Mutational series of a nanobody designed against an Anaerofustis PTS IIB subunit

The starting design was a 118-residue nanobody (VHH), modelled against a largely helical surface of the lactose/cellobiose-specific IIB subunit of an Anaerofustis phosphotransferase system (PTS). All structures and binding outcomes described here were predicted by computer, and none was measured.

Target sequence: MITVLVVCGSGVATSTLASEKLKSLCKDENIEIDTYQCKTSDAKARKKMIDPDIIVTTTNMNEEFDIPVINGKALISEVGIKEFKLEFFEAMVKLLGSKSSSVQNG

Starting nanobody sequence: EVQLVESGGGLVQPGGSLTLSCAASGSTFTFIFMAWYRQAPGKKRELVAGILVNGYTAYADSVKGRFTISRDNAKNSVYLQMNSLRAEDTAVYYCAVAPPGRTTVGHWGQGTLVTVSS

Structure prediction before any mutation:
């Protein structure tokens, strides 16, 4: 199951909206994901605790992470959704491709 | 039981083109994720290209702009158009799919050899 940490700079309502929008976009494409939410200030600690596959943020973050960090402002503004989907699903393809650990043996 | 049958490999000169095909049999389900991997001698297997059920794709940087992945959901098939082939593309190419309802690759083809040599 793909796990996404949704990071917002303000209120719980904004992060809930972004998280629900993201789950809806994936469900419309027959893809199921888990989402977790936090404030920008908690992102480092939550990343360590949850170990998510992707970070989607609606705010600017100065911290570097060893996983994809994708600008998700479109989830709130509804402007630029096509561009967000392209970036997000491209990251998902690369993630799914890297999760293969087994070589088919004969 | 799902079986993947690859075709289209062979010997080609640098700058040439090949089309790889992979058909899944034994299943009527549409796979969420289909992909091509390759493994050159002495190297780890690497993702070449992947494609989601919704049509979104991604490519390894080394093949971007030269290779194109596509799929035909009605035929449960995935294709790799390889253009401007180079010696470093020489490898065994594997078709792979995630099982229905899964996001982890679980089925692999036997592989098809692509040799790029003058």
């Amino acid at each position: 199951m793909i796990t996404v940490l949704v990071v917002c700079g303000s209120g719980v309502a904004t992060s809930t909206l972004a998280s629900e929008k993201l789950k809806s976009l994936c469900k419309d494409e027959n893809i199921e994901i888990d989402t977790y939410q936090c404030k920008t200030s908690d992102a480092k600690a939550r990343k360590k605790m949850i170990d998510p596959d992707i970070i989607v943020t609606t705010t600017n973050m100065n911290e570097e992470f060893d996983i994809p960090v994708i600008n998700g402002k479109a989830l709130i503004s509804e402007v630029g959704i096509k561009e967000f989907k392209l970036e997000f699903f491209e990251a998902m393809v690369k993630l799914l491709g890297s999760k293969s650990s087994s070589v088919q043996n004969g | 039981e799902v079986q993947l049958v690859e075709s289209g490999g062979g010997l080609v000169q640098p700058g040439g083109s090949l089309t790889l095909s992979c058909a899944a049999s034994g299943s009527t389900f549409t796979f969420i994720f289909m992909a091509w991997y390759r493994q050159a001698p002495g190297k780890k297997r690497e993702l070449v290209a992947g494609i989601l059920v919704n049509g979104y794709t991604a490519y390894a940087d080394s093949v971007k702009g030269r290779f194109t992945i596509s799929r035909d959901n009605a035929k449960n098939s995935v294709y790799l158009q390889m253009n401007s082939l180079r010696a470093e593309d020489t490898a065994v190419y594997y078709c792979a799919v995630a099982p229905p309802g899964r996001t982890t690759v679980g089925h692999w083809g036997q592989g098809t050899l692509v040799t790029v040599s003058s």

Residues were numbered sequentially along each chain, without an antibody numbering scheme. Binder F33 in CDR1 and L52, Y56 and A58 in CDR2 lay along the target's helical stretch from K85 to G97, while binder I32 and N54 met target I31 and E29, respectively. CDR3 reached target L96 and S100. In the binder framework, Y37 hydrogen-bonded to the backbone of target G97, and K64 formed a salt bridge with target E90. Each step was made from, and compared with, the best design so far, called the reference.

Step 1 combined G50F, L52M and V105L. Binder G50 had grazed target V93, L52 had rested against target I31, F89, M92 and V93, and V105 had touched target S100. Computed binding went down sharply, and no reliable pose emerged. A phenyl ring may not have fitted in the space of a glycine, but the mutations were not separated.

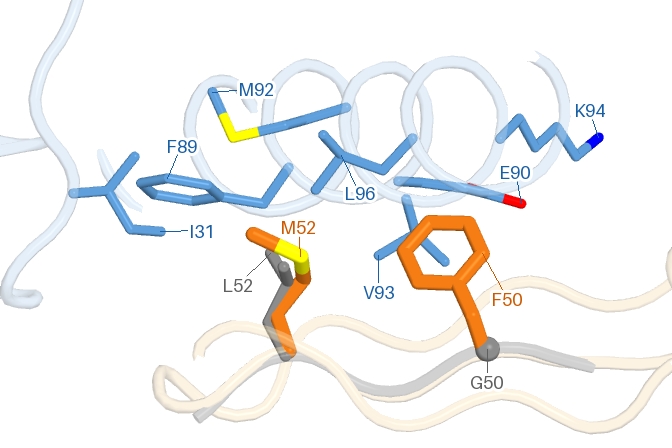
L52M and G50F overlaid on the reference pose near target I31, F89 and V93, with old side chains gray, new ones orange and target residues blue. Only one of the repeated predictions is pictured each time, with dashes for its possible hydrogen bonds; a bond that most other predictions lack is treated as absent in the text.

Step 2 introduced I32L, F33D and V105L. Binder I32 had contacted target I31, F33 had covered target V93, L96 and G97, and V105 had met target S100. The variant was predicted to bind far worse and could not be placed with confidence. Burying a charged aspartate against a nonpolar patch was one plausible cost.

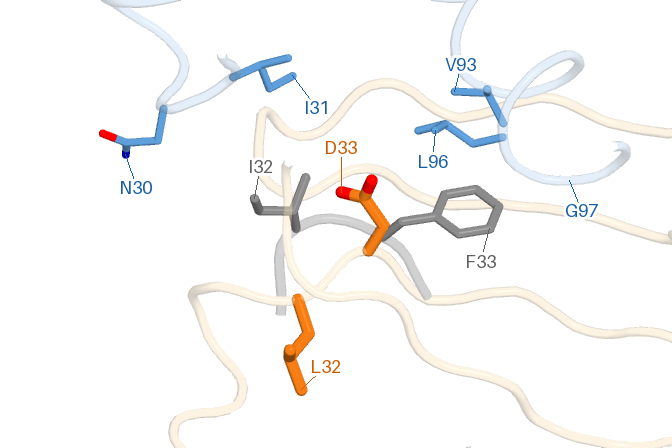
F33D and I32L overlaid on the reference pose beside target I31, V93, L96 and G97.

In step 3, I32L and F33L were joined by A58V. The first two sites had faced target I31 and the V93, L96 and G97 patch, and binder A58 had sat against target V93 and K94. Computed binding fell steeply, leaving no dependable pose. All three side chains stayed hydrophobic, which suggested that shape also mattered.

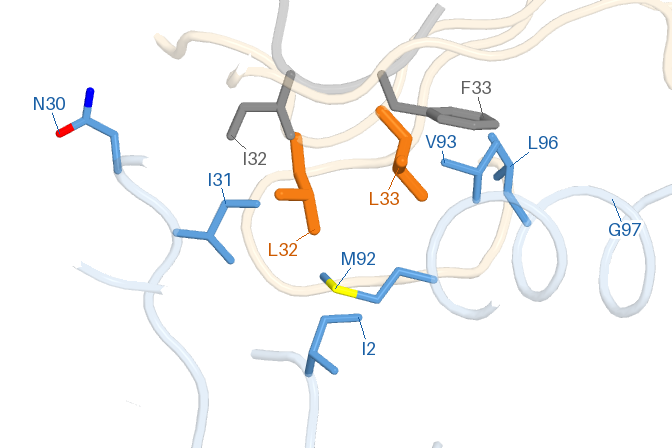
F33L and I32L with target I31, V93, L96 and G97.

Step 4 altered CDR2 through I51K, Y56D and T57L. Binder Y56 had lain against target K85, L86 and F89, whereas I51 had only brushed target V93, and T57 target E90 and V93. Predicted binding was much worse. Without a trustworthy pose, loss of the aromatic ring could not be distinguished from the new charges or other effects.

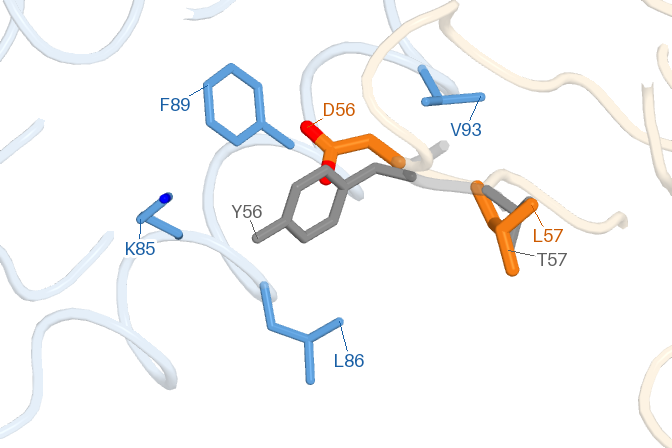
Y56D and T57L overlaid on the reference pose near target K85, L86, F89 and V93.

Step 5 made the single mutation F33Q, replacing the ring that covered target V93, L96 and G97. Computed binding went down. The glutamine hydrogen-bonded to the backbone of V93 and still touched L96, but packing against target G97 was lost here and at binder Y37 and L47. The new contacts, which included a hydrogen bond from Y37 to the target L96 backbone, apparently did not make up for a broad nonpolar face.

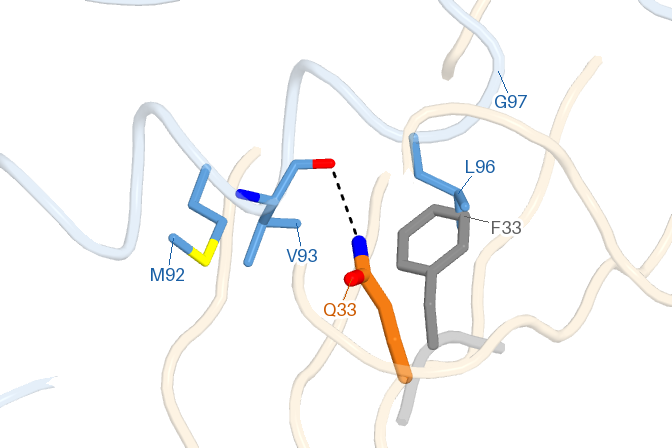
F33Q with target M92, V93, L96 and G97.

Step 6 brought together F33W, V53I and Y56S. Binder F33 and Y56 had occupied their patches around target L96 and F89, and V53 had lightly touched target E29. This variant was predicted to bind worse. W33 kept target L96 and G97 but lost V93, S56 retained only target F89, and I53 skimmed target E29 and I31. Reduced packing at either aromatic site could have been responsible.

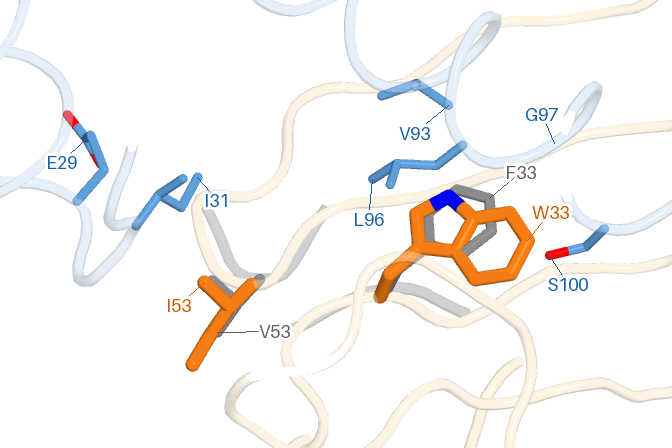
F33W and V53I with target E29, I31, V93, L96 and G97.

Step 7 comprised I51W, Y56N and A58S. Binder I51 had made marginal contact with target V93, Y56 had spanned target K85, L86 and F89, and A58 had met target V93 and K94. A large drop in computed binding followed, and the pose was uncertain. Two polar replacements facing the helix, or the bulk of tryptophan, may have contributed.

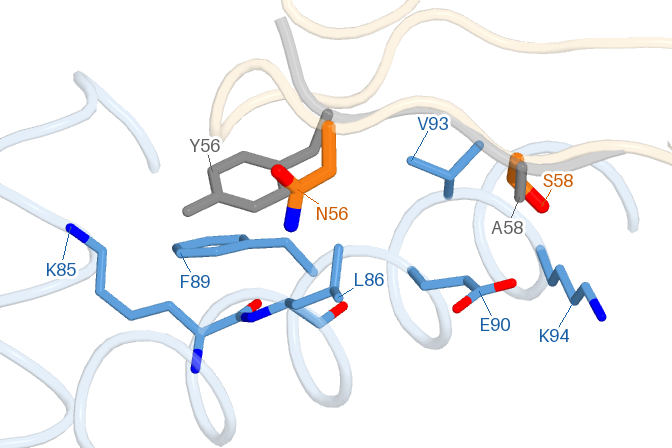
Y56N and A58S overlaid on the reference pose near target K85, L86, F89, V93 and K94.

Step 8 applied F33L alone, at the site over target V93, L96 and G97. Computed binding declined. Leucine preserved the V93 and L96 contacts but did not reach G97, and binder Y37 lost target S100, although binder T104 gained target K99. A branched side chain probably covered this surface less well than a flat ring. The larger loss in step 3 implied an added cost from I32L, A58V or their combination.

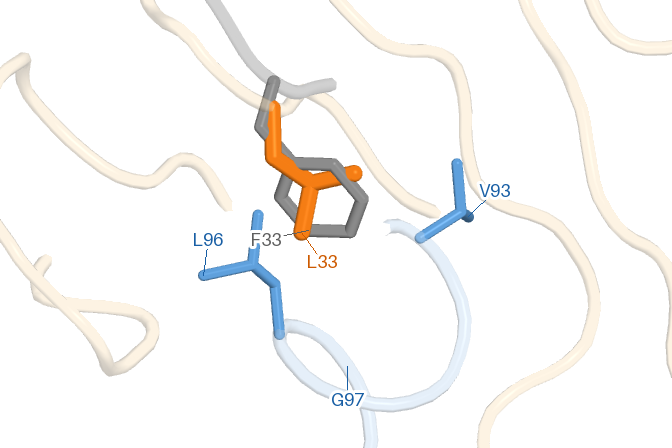
F33L with target V93, L96 and G97.

Step 9 placed V105H in CDR3, where valine had leaned on target S100. The design was predicted to bind far worse, and no credible pose was obtained. The site may not have accommodated a larger, polar ring, though there were no contacts to confirm this.

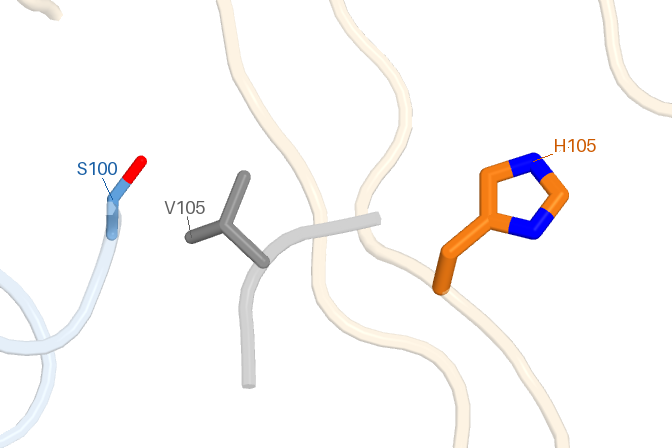
V105H overlaid on the reference pose beside target S100.

Step 10 made N54L in CDR2, where asparagine had rested against target E29. Computed binding went up markedly, and this variant became the reference. L54 packed against target D28 and E29, and the backbones of binder residues 53 and 54 both hydrogen-bonded to E29. Binder L52 also gained contact with E29, and binder I32 with target N30. Leucine probably lay against the carbon portions of the acidic residues and seated the loop so that its main chain could supply the polar contacts.

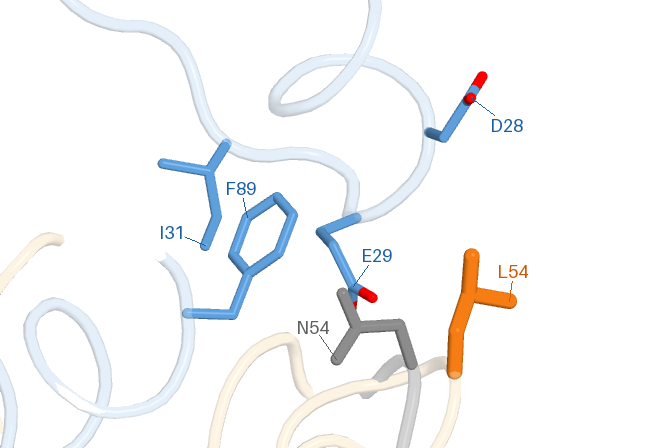
N54L with target D28, E29, I31 and F89.

Step 11 introduced Y56N, exchanging the ring that lay across target K85, L86 and F89. The prediction was for worse binding. Asparagine formed a hydrogen bond to target E29 and stayed against F89, but gave up K85 and L86. As at binder position 33, a new hydrogen bond seemed a poor trade for aromatic packing.

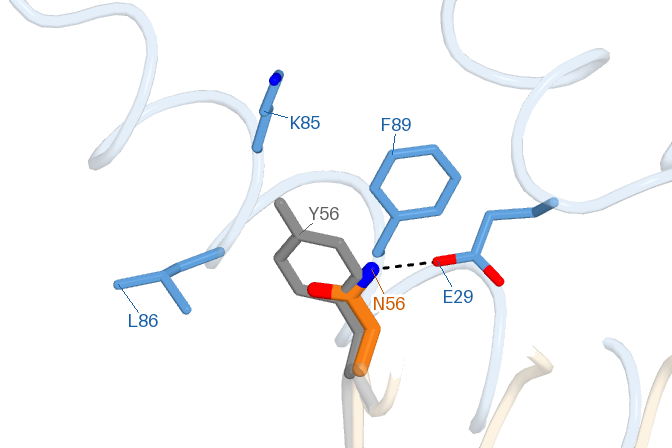
Y56N with target E29, K85, L86 and F89.

In step 12, L54F replaced the leucine that touched target D28 and E29. Computed binding decreased. Phenylalanine still met E29 but lost D28 and the backbone hydrogen bond. Binder Y56 gained target E29, while binder F33, Y37 and L52 lost target V93, S100 and E29, respectively. The bulkier ring may have shifted the nanobody, suggesting that hydrophobicity alone was insufficient here.

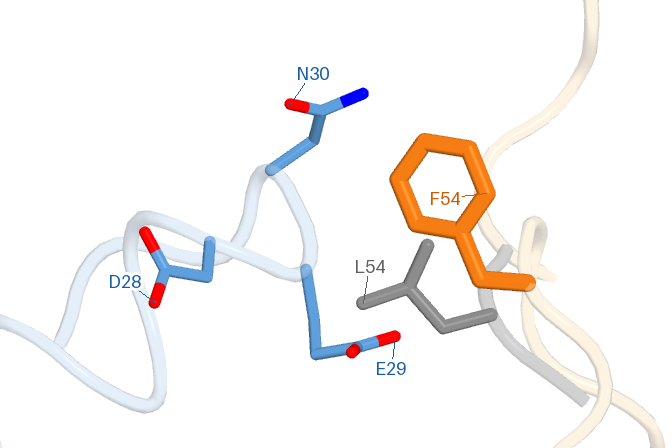
L54F with target D28, E29 and N30.

Step 13 made L52Y, at a leucine nestled among target E29, I31, F89 and V93. Computed binding dropped heavily, with no well-defined pose. This site lay between two segments of the target and probably had too little room for a rigid ring bearing a hydroxyl.

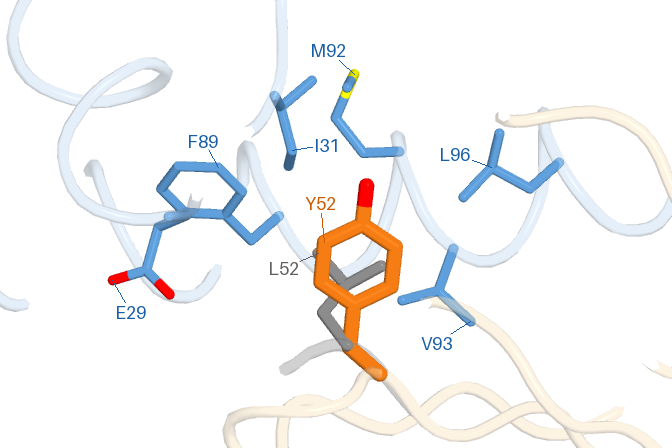
L52Y with target E29, I31, F89, M92 and V93.

Step 14 introduced Y59D, where tyrosine had only glanced off target K94. Predicted binding was essentially unchanged, and the reference was retained. The aspartate made no persistent contact with the target, consistent with a peripheral position that contributed little.

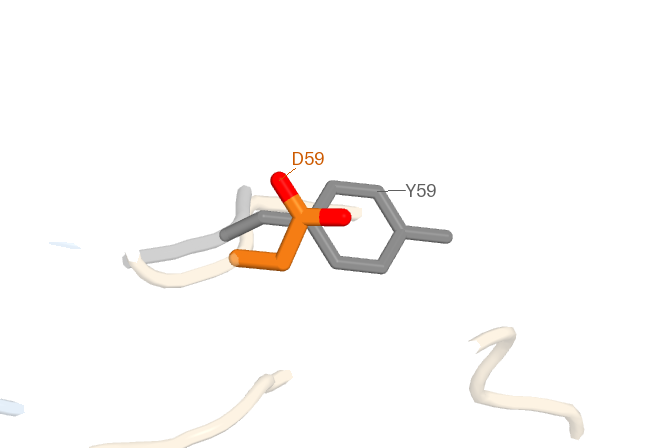
Y59D, with no target residue close enough to be drawn.

Step 15 combined T30I, I32P and V53I. Binder T30 had lacked a stable target contact, I32 had touched target N30 and I31, and V53 had hydrogen-bonded through its backbone to target E29. The variant was predicted to bind better, and all three mutations were carried into the new reference. I30 grazed target N30, P32 kept N30 but lost I31, and I53 added packing against E29 while preserving the hydrogen bond. Extra nonpolar surface beside target E29 and N30 may have helped, but no mutation was isolated.

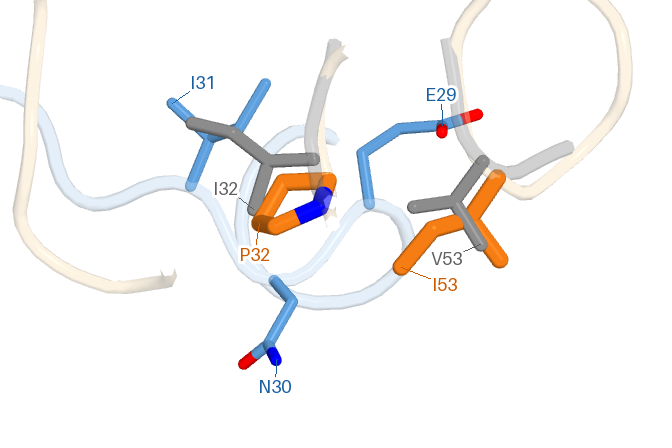
I32P and V53I with target E29, N30 and I31.

Step 16 made the reversion P32I, where proline had contacted target N30. Computed binding held about level, so the reference kept proline. Isoleucine touched both target N30 and I31, while binder T104 lost target K99. The gain in step 15 therefore probably came from T30I, V53I or both.

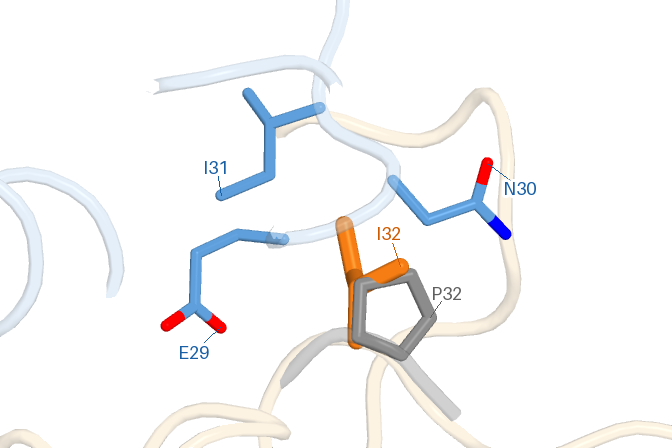
P32I with target E29, N30 and I31.

Step 17 introduced T103S in CDR3, where the reference threonine lay against target M1 and I2. There was no appreciable change in predicted binding, and the mutation was not retained. Serine kept both contacts, suggesting that the threonine methyl group was dispensable. The salt bridge between binder K64 and target E90 disappeared without evident cost.

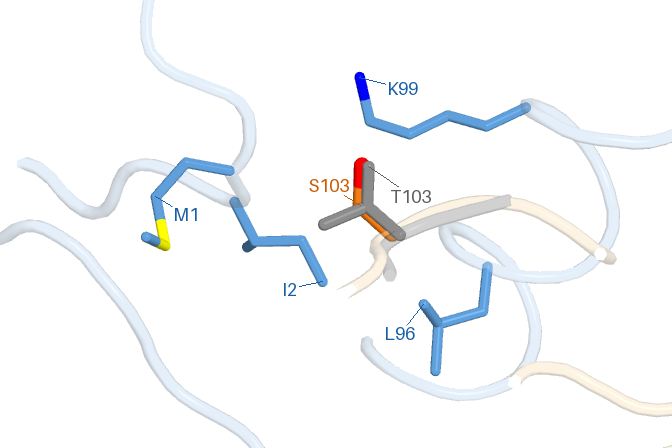
T103S with target M1, I2, L96 and K99.

The best design of the series was that of step 15, which carried T30I, I32P, V53I and N54L. It had a confidently modelled interface and was predicted to bind far better than the starting design.

Final nanobody sequence: EVQLVESGGGLVQPGGSLTLSCAASGSTFIFPFMAWYRQAPGKKRELVAGILILGYTAYADSVKGRFTISRDNAKNSVYLQMNSLRAEDTAVYYCAVAPPGRTTVGHWGQGTLVTVSS

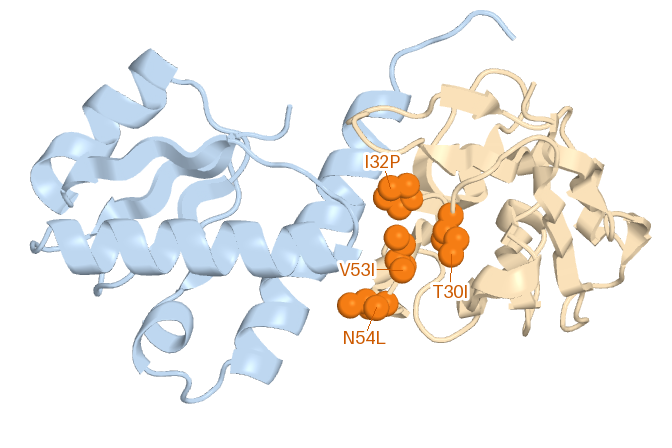
The whole final complex, with the target pale blue, the binder pale orange and the side chains that differ from the start shown as orange spheres.

Overall, the predictions favored a binder that covered the target helix with well-fitted hydrophobic side chains: phenylalanine at position 33 over target V93, L96 and G97, leucine at 52 between target I31 and F89, and tyrosine at 56 across target K85, L86 and F89. Beside target D28 and E29 they favored leucine at 54 over asparagine or phenylalanine, with the backbone of binder residues 53 and 54 providing hydrogen bonds, and probably isoleucine at 30, 53 or both. Valine at 105 was preferred to histidine against target S100. Binder Y37 contacted target G97 but was never varied, and binder G50 and A58 were changed only within unfavorable combinations. The single mutations at binder positions 32, 59 and 103 made little difference. The changes to avoid, according to the predictions, were smaller or polar replacements for the rings at 33 and 56, even those that added a hydrogen bond, and bulky rings at 52, 54 and 105.